Biochemist: The target is an ABC transporter from Aphanothecaceae, possibly just one domain of it.

Target sequence: MTNKNTIEFVAGRHSTALINQLAEELNLTPEEVVQKGITFMALYAGLRRENNGHILLQEGNDPPRILTL

Starting minibinder: SIRMSLREFYLLGFASLIILYEAVGGPGMSDDELRQFVYDFVEDAFYKFFGKDQPELVTDEIIDKMANSMFNIMRNAPDEDEEVVYTVTVDNQ

In silico complex, binder last:
Amino acid sequence: MTNKNTIEFVAGRHSTALINQLAEELNLTPEEVVQKGITFMALYAGLRRENNGHILLQEGNDPPRILTL
Amino acid sequence: SIRMSLREFYLLGFASLIILYEAVGGPGMSDDELRQFVYDFVEDAFYKFFGKDQPELVTDEIIDKMANSMFNIMRNAPDEDEEVVYTVTVDNQ
């Protein structure tokens, strides 16, 4: 059975403005920005167990940079 | 592996900062408290993401420049009319 969690995030007036701007820049909905931000936070906080997990940073046609967590 | 552009990496990191900011009672922070909070976040993120493979990026100078940039963006953003409650579903892994 897939284990899913529902999270409520309350953004004040200021944070809502920042989230809306990020949504526009990322071409995502504000909800998707919050969802991806939470997932990214888990990566940097070390909450997600990596098992050969890496981040590949791509810049144009250059070889990607590998970030090992 | 997760593939993303450097721009996406920055923007997603900023999204994480905003979420953490709200979670720790950030709107109640003074400017000095916020500046320190953002600096601590950026410093920790730089060590975690770059410490193994690109330690040359983990310098006080680079971290300070990034933190100041993020702090200024956060401080200068206009307010919306009302707060928003986001309900999101994440897979537990």

Structural biologist: The structures and the changes in binding all come from a computational model, not from measurements.

Biochemist: What does E8->F + V88->Q do to the binder?

Structural biologist: It is predicted to be strongly deleterious. Originally, E8 in the first helix grazes target L26, while V88 in the second strand rests against target I7, V34 and Q35. Glutamine may suit that largely hydrophobic patch poorly, but the model cannot place this candidate reliably, and either substitution could be responsible.

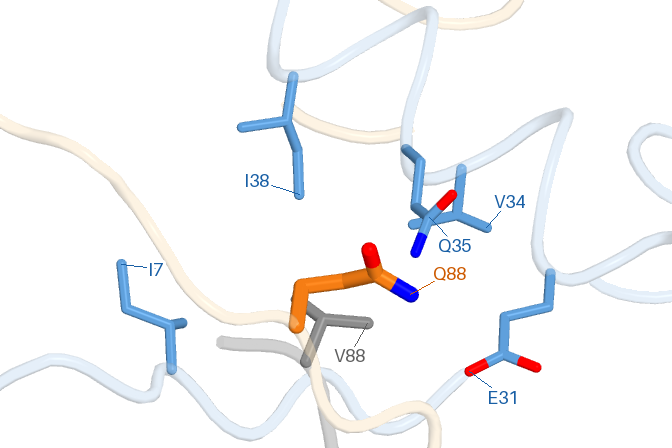
V88->Q beside target I7, V34 and Q35, with the old side chain gray, the new one orange and target residues blue. These views use one predicted model apiece and draw its polar contacts as dashes; the text counts only contacts that most of the models share.

Biochemist: What about K52->M + D79->A, both in loops?

Structural biologist: The pair is predicted to be neutral. Position 52 loses a marginal contact with target T68. Alanine at 79 still touches target R13 and H14 but gives up the salt bridge and hydrogen bond to them, so those bonds seem dispensable.

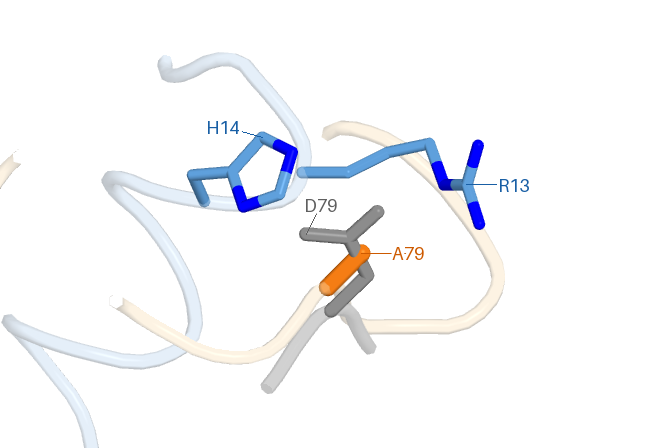
D79->A beside target R13 and H14.

Biochemist: And I18->Q, in the first helix?

Structural biologist: That candidate is far less likely to bind, by the model, and has no reliable placement. Isoleucine nestles among target S15, L18, I19 and L22, a mostly greasy surface that probably cannot satisfy a buried amide.

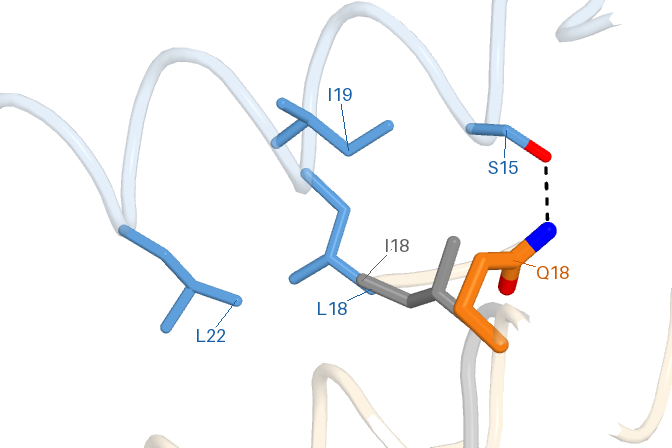
I18->Q among target S15, L18, I19 and L22.

Biochemist: How does L20->A + Y86->E fare?

Structural biologist: It is predicted to be deleterious. Strand position 86 keeps its backbone pairing with target F9 but loses the ring's packing on target A11, I19, P30, E31 and V34. That looks costlier than losing helical L20's light touch on target M41, though the effects aren't separated.

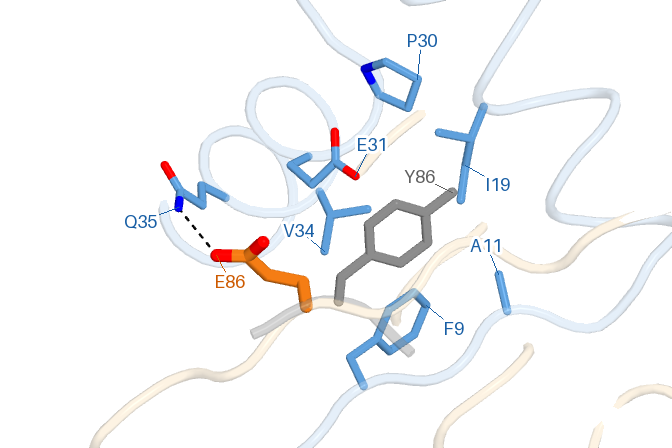
Y86->E with target F9, A11, I19, P30, E31 and V34.

Biochemist: What happens with L11->H + F41->E?

Structural biologist: By the model, binding is about equally likely. In the first helix, histidine preserves leucine's contacts with target L22, E25 and L26 and adds a hydrogen bond to that glutamate. In the second helix, position 41 lets go of target Y44. The effects may be small or may cancel.

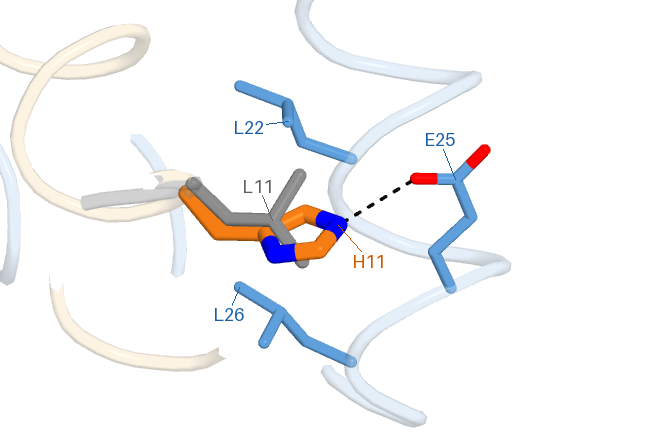
L11->H against target L22, E25 and L26.

Biochemist: And S16->A alone?

Structural biologist: It is predicted to be beneficial, giving a new working design. This first-helix serine hydrogen-bonds to the backbone of target G37 and M41, whereas alanine packs against target F40 and M41. Alanine favors helices and has no hydroxyl to strip of water, which plausibly outweighs the lost bonds.

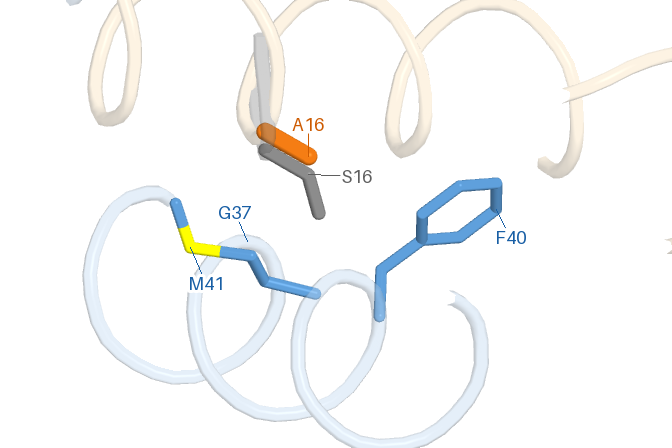
S16->A near target G37, F40 and M41.

Biochemist: What does A45->F + E80->D do?

Structural biologist: The model makes it less likely to bind than the working design. In the second helix, F45 reaches target F40 as well as Y44, while binder A16 loses target F40, perhaps through crowding. Loop residue D80 retains glutamate's contacts with target R13, T16, A17 and N20. The contacts leave the cause unsettled.

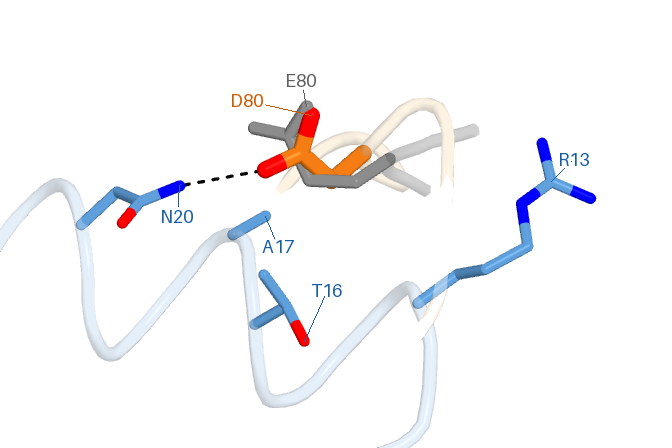
E80->D with target R13, T16, A17 and N20.

Biochemist: How about F41->Y + N92->L?

Structural biologist: This candidate is more likely to bind, by the model, and both substitutions carry forward. Either ring at 41 lies against target Y44. Near the binder's tail, N92 only brushes target N5, while L92 pairs its backbone with target N3. The starting design has that bond too, so it is an incomplete explanation.

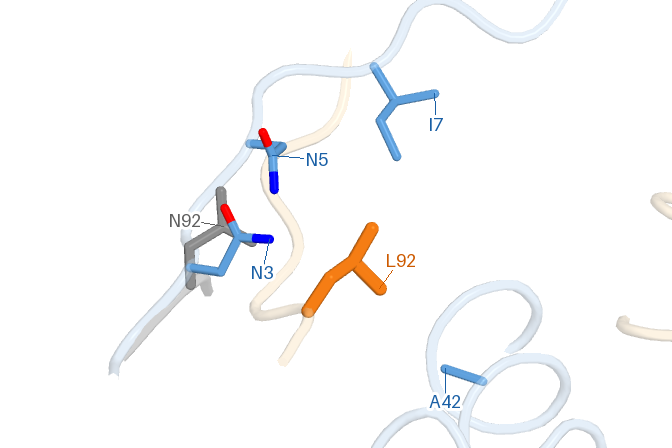
N92->L near target N3, N5, I7 and A42, with the old binder overlaid on the new pose.

Biochemist: And D44->V, in the second helix?

Structural biologist: It is predicted to be strongly deleterious. Aspartate both touches and hydrogen-bonds to target Y44. Valine makes no lasting contact, and binder Y41 loses that tyrosine too. The site seems to prefer a polar partner, and valine's branching may also strain the helix.

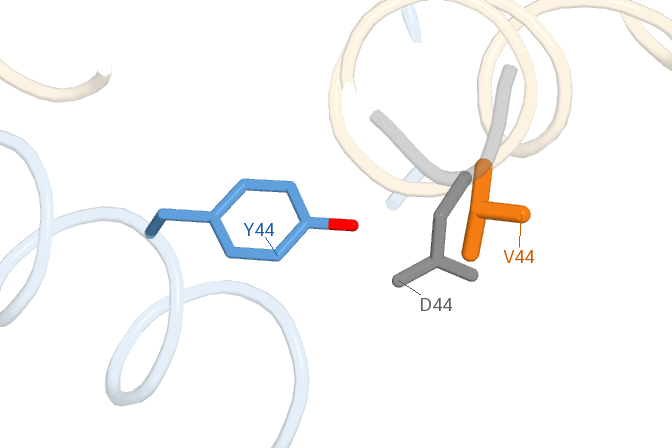
D44->V beside target Y44.

Biochemist: What comes of I2->M + M74->Y?

Structural biologist: Binding becomes far less likely, by the model. In the first strand, M2 keeps its backbone pairing and adds packing on target L43, L47 and I55. In the third helix, Y74 still meets target L18 but loses a backbone hydrogen bond to target H14. Binder L12, A16 and Y41 also shed contacts, suggesting a wider disturbance.

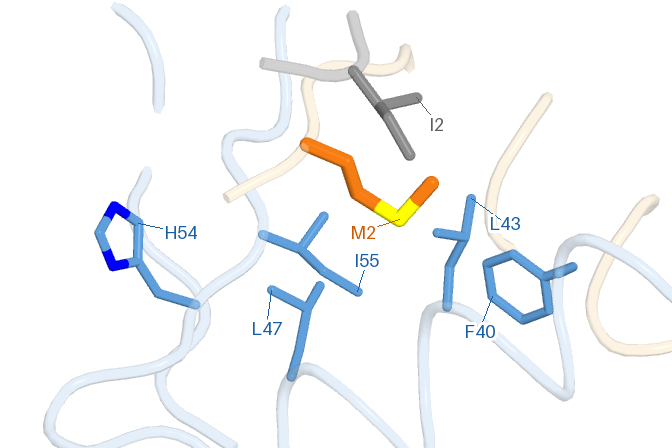
I2->M among target L43, L47, H54 and I55.

Biochemist: And L6->W + I73->R?

Structural biologist: Together they are predicted to be beneficial, and both join the working design. The old residues hardly reach the target. In the first helix, W6 now lies on target L57 and hydrogen-bonds through its backbone to target E59. In the third, R73 hydrogen-bonds to target Q21 and takes over binder R7's salt bridge with target E25. Either could drive the gain.

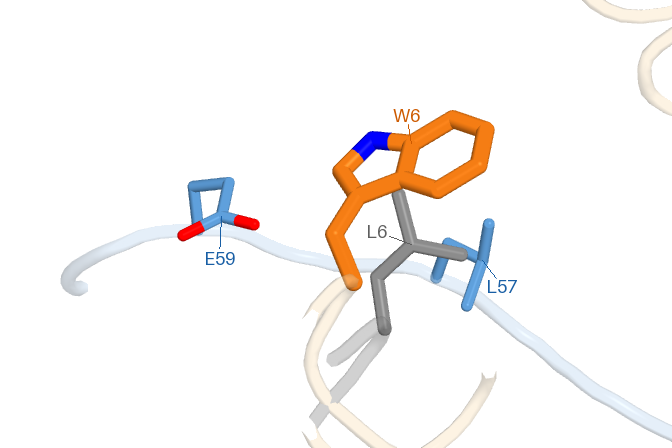
L6->W beside target L57 and E59.

Biochemist: What about A45->D + R73->E?

Structural biologist: That pair is predicted to be strongly deleterious. E73 puts a negative charge near target E25, replacing a salt bridge with likely repulsion, and loses the bond to target Q21. D45 also gives up most of alanine's contact with target Y44.

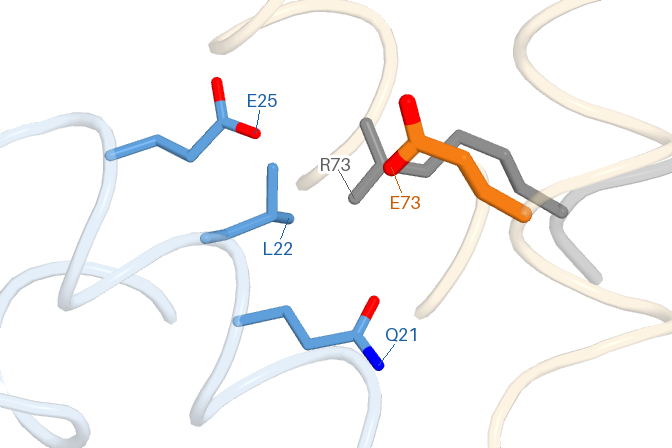
R73->E near target Q21, L22 and E25.

Biochemist: How does F9->K + Y47->A compare?

Structural biologist: It is less likely to bind, by the model. F9 in the first helix covers target F40, I55 and L57, a hydrophobic patch ill suited to lysine, and Y47 in the second leans on target R49. Neither replacement holds a contact, and the first strand loses its backbone bonds to target L56.

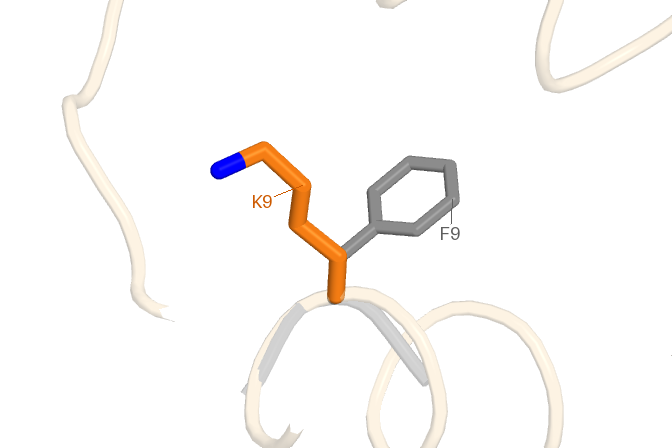
F9->K, with the old binder overlaid on the new pose and no target residue near enough to draw.

Biochemist: And Y21->F + V85->M?

Structural biologist: The prediction is neutral, so the working design stays. Either ring at helical position 21 only skims target S15. Strand residue M85 adds target E8 to valine's contact with target V10, without evident benefit.

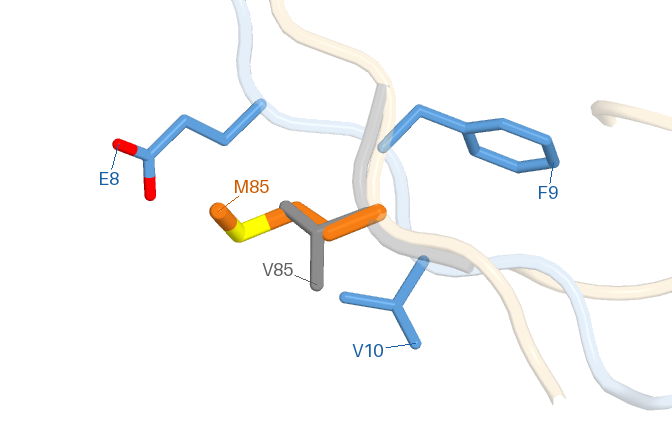
V85->M alongside target E8, F9 and V10.

Biochemist: What does L12->W + T87->W give?

Structural biologist: A candidate less likely to bind, by the model. Helical W12 meets target K36 and F40, as leucine does, and strand residue W87 packs against target T6 and E8, which threonine scarcely reaches. Binder F9, L20 and R73 each lose a contact, so the extra bulk may unsettle the fit.

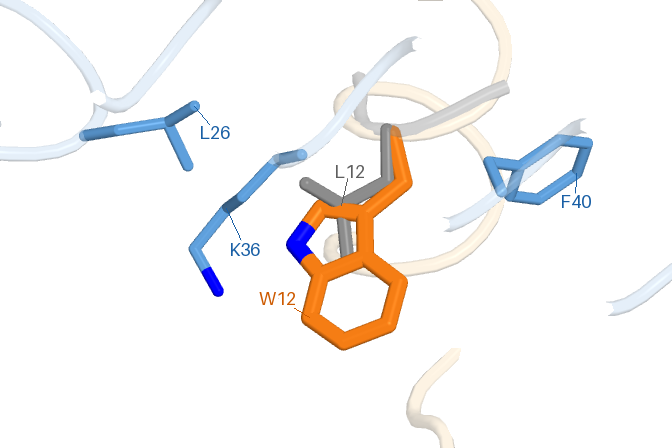
L12->W with target L26, K36 and F40.

Biochemist: And D44->F?

Structural biologist: It is predicted to be deleterious. Phenylalanine still touches target Y44, but loses the hydrogen bond to it and the salt bridge that aspartate makes with target R49 in this working design. As with valine, a hydrophobic side chain apparently cannot replace aspartate's polar interactions.

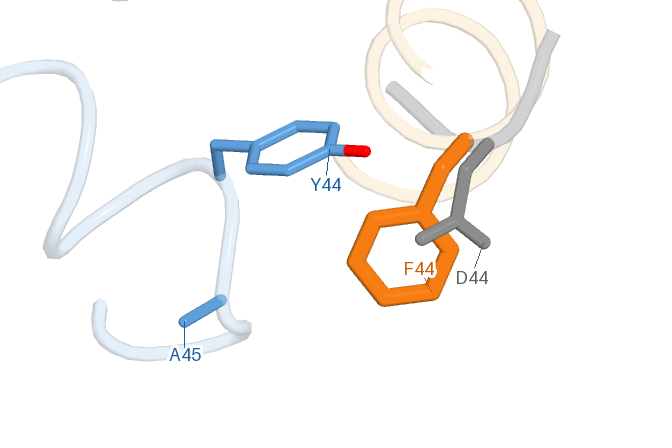
D44->F beside target Y44 and A45, with the old binder overlaid on the new pose.

Biochemist: What about I2->F + V85->T?

Structural biologist: These strand substitutions are predicted to be neutral and aren't kept. F2 retains the backbone bonds to target H54 and L56 and the packing on target I55, and adds target L43. T85 still touches target V10. Backbone pairing may matter more at position 2 than extra packing.

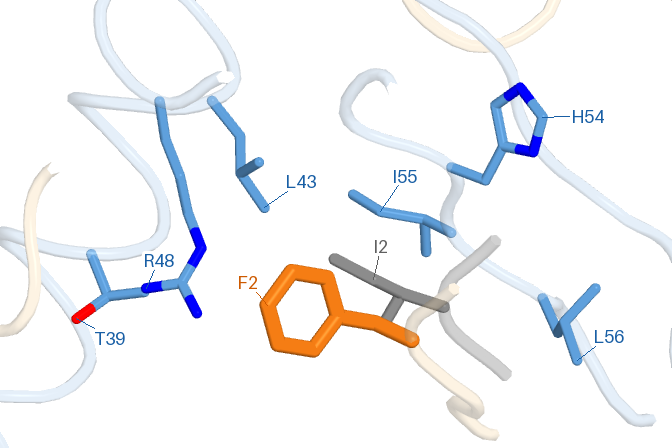
I2->F among target L43, H54, I55 and L56.

Biochemist: And I18->H + L20->F?

Structural biologist: The model rates it far less likely to bind. H18 keeps target L18 but loses target S15 and I19, while F20 preserves leucine's contacts with target M41 and Y44. This echoes the glutamine result, suggesting that position 18 tolerates polarity poorly, though F20's bulk may contribute.

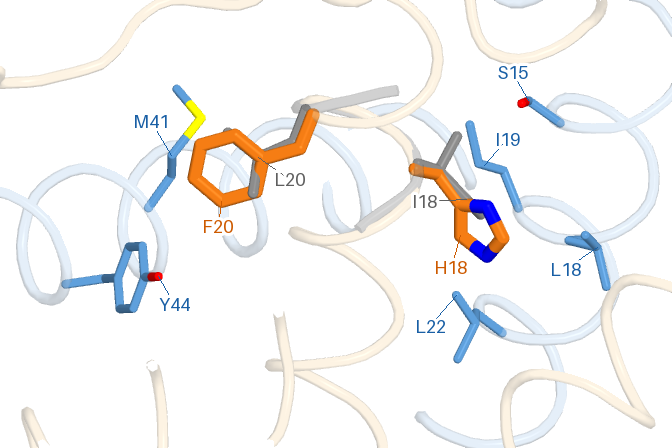
I18->H + L20->F with target S15, L18, I19, L22, M41 and Y44.

Biochemist: Which design comes out best overall?

Structural biologist: The one carrying L6->W + S16->A + F41->Y + I73->R + N92->L, which by the model is far more likely to bind than the start and has a confidently predicted interface.

Its sequence: SIRMSWREFYLLGFAALIILYEAVGGPGMSDDELRQFVYDYVEDAFYKFFGKDQPELVTDEIIDKMANSMFNRMRNAPDEDEEVVYTVTVDLQ

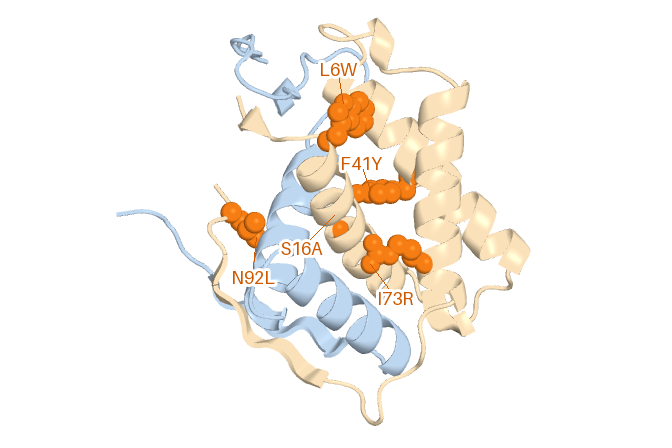
The whole final complex, with the target pale blue, the binder pale orange and side chains that differ from the start as orange spheres.

Biochemist: So what does this target want from a binder?

Structural biologist: The predictions favor two paired strands and a largely hydrophobic helix. Binder positions 2 and 4 pair with target H54, L56 and Q58, while 84, 86, 88 and 90 pair along target N5 to A11. Single substitutions give the clearest preferences in the binder: small, nonpolar A16 against target F40 and M41, aliphatic I18 against target L18 and I19, and acidic D44 beside target Y44 and R49.

Paired substitutions less directly support binder F9, Y86 and V88 on hydrophobic patches, W6 on target L57, positive R73 near target E25, and Y41 together with L92. Binder positions 21, 52, 79 and 85 appear tolerant. The predictions argue against polar residues in the hydrophobic patches, hydrophobic ones at 44, negative charge at 73, and bulk added merely to touch more of the target.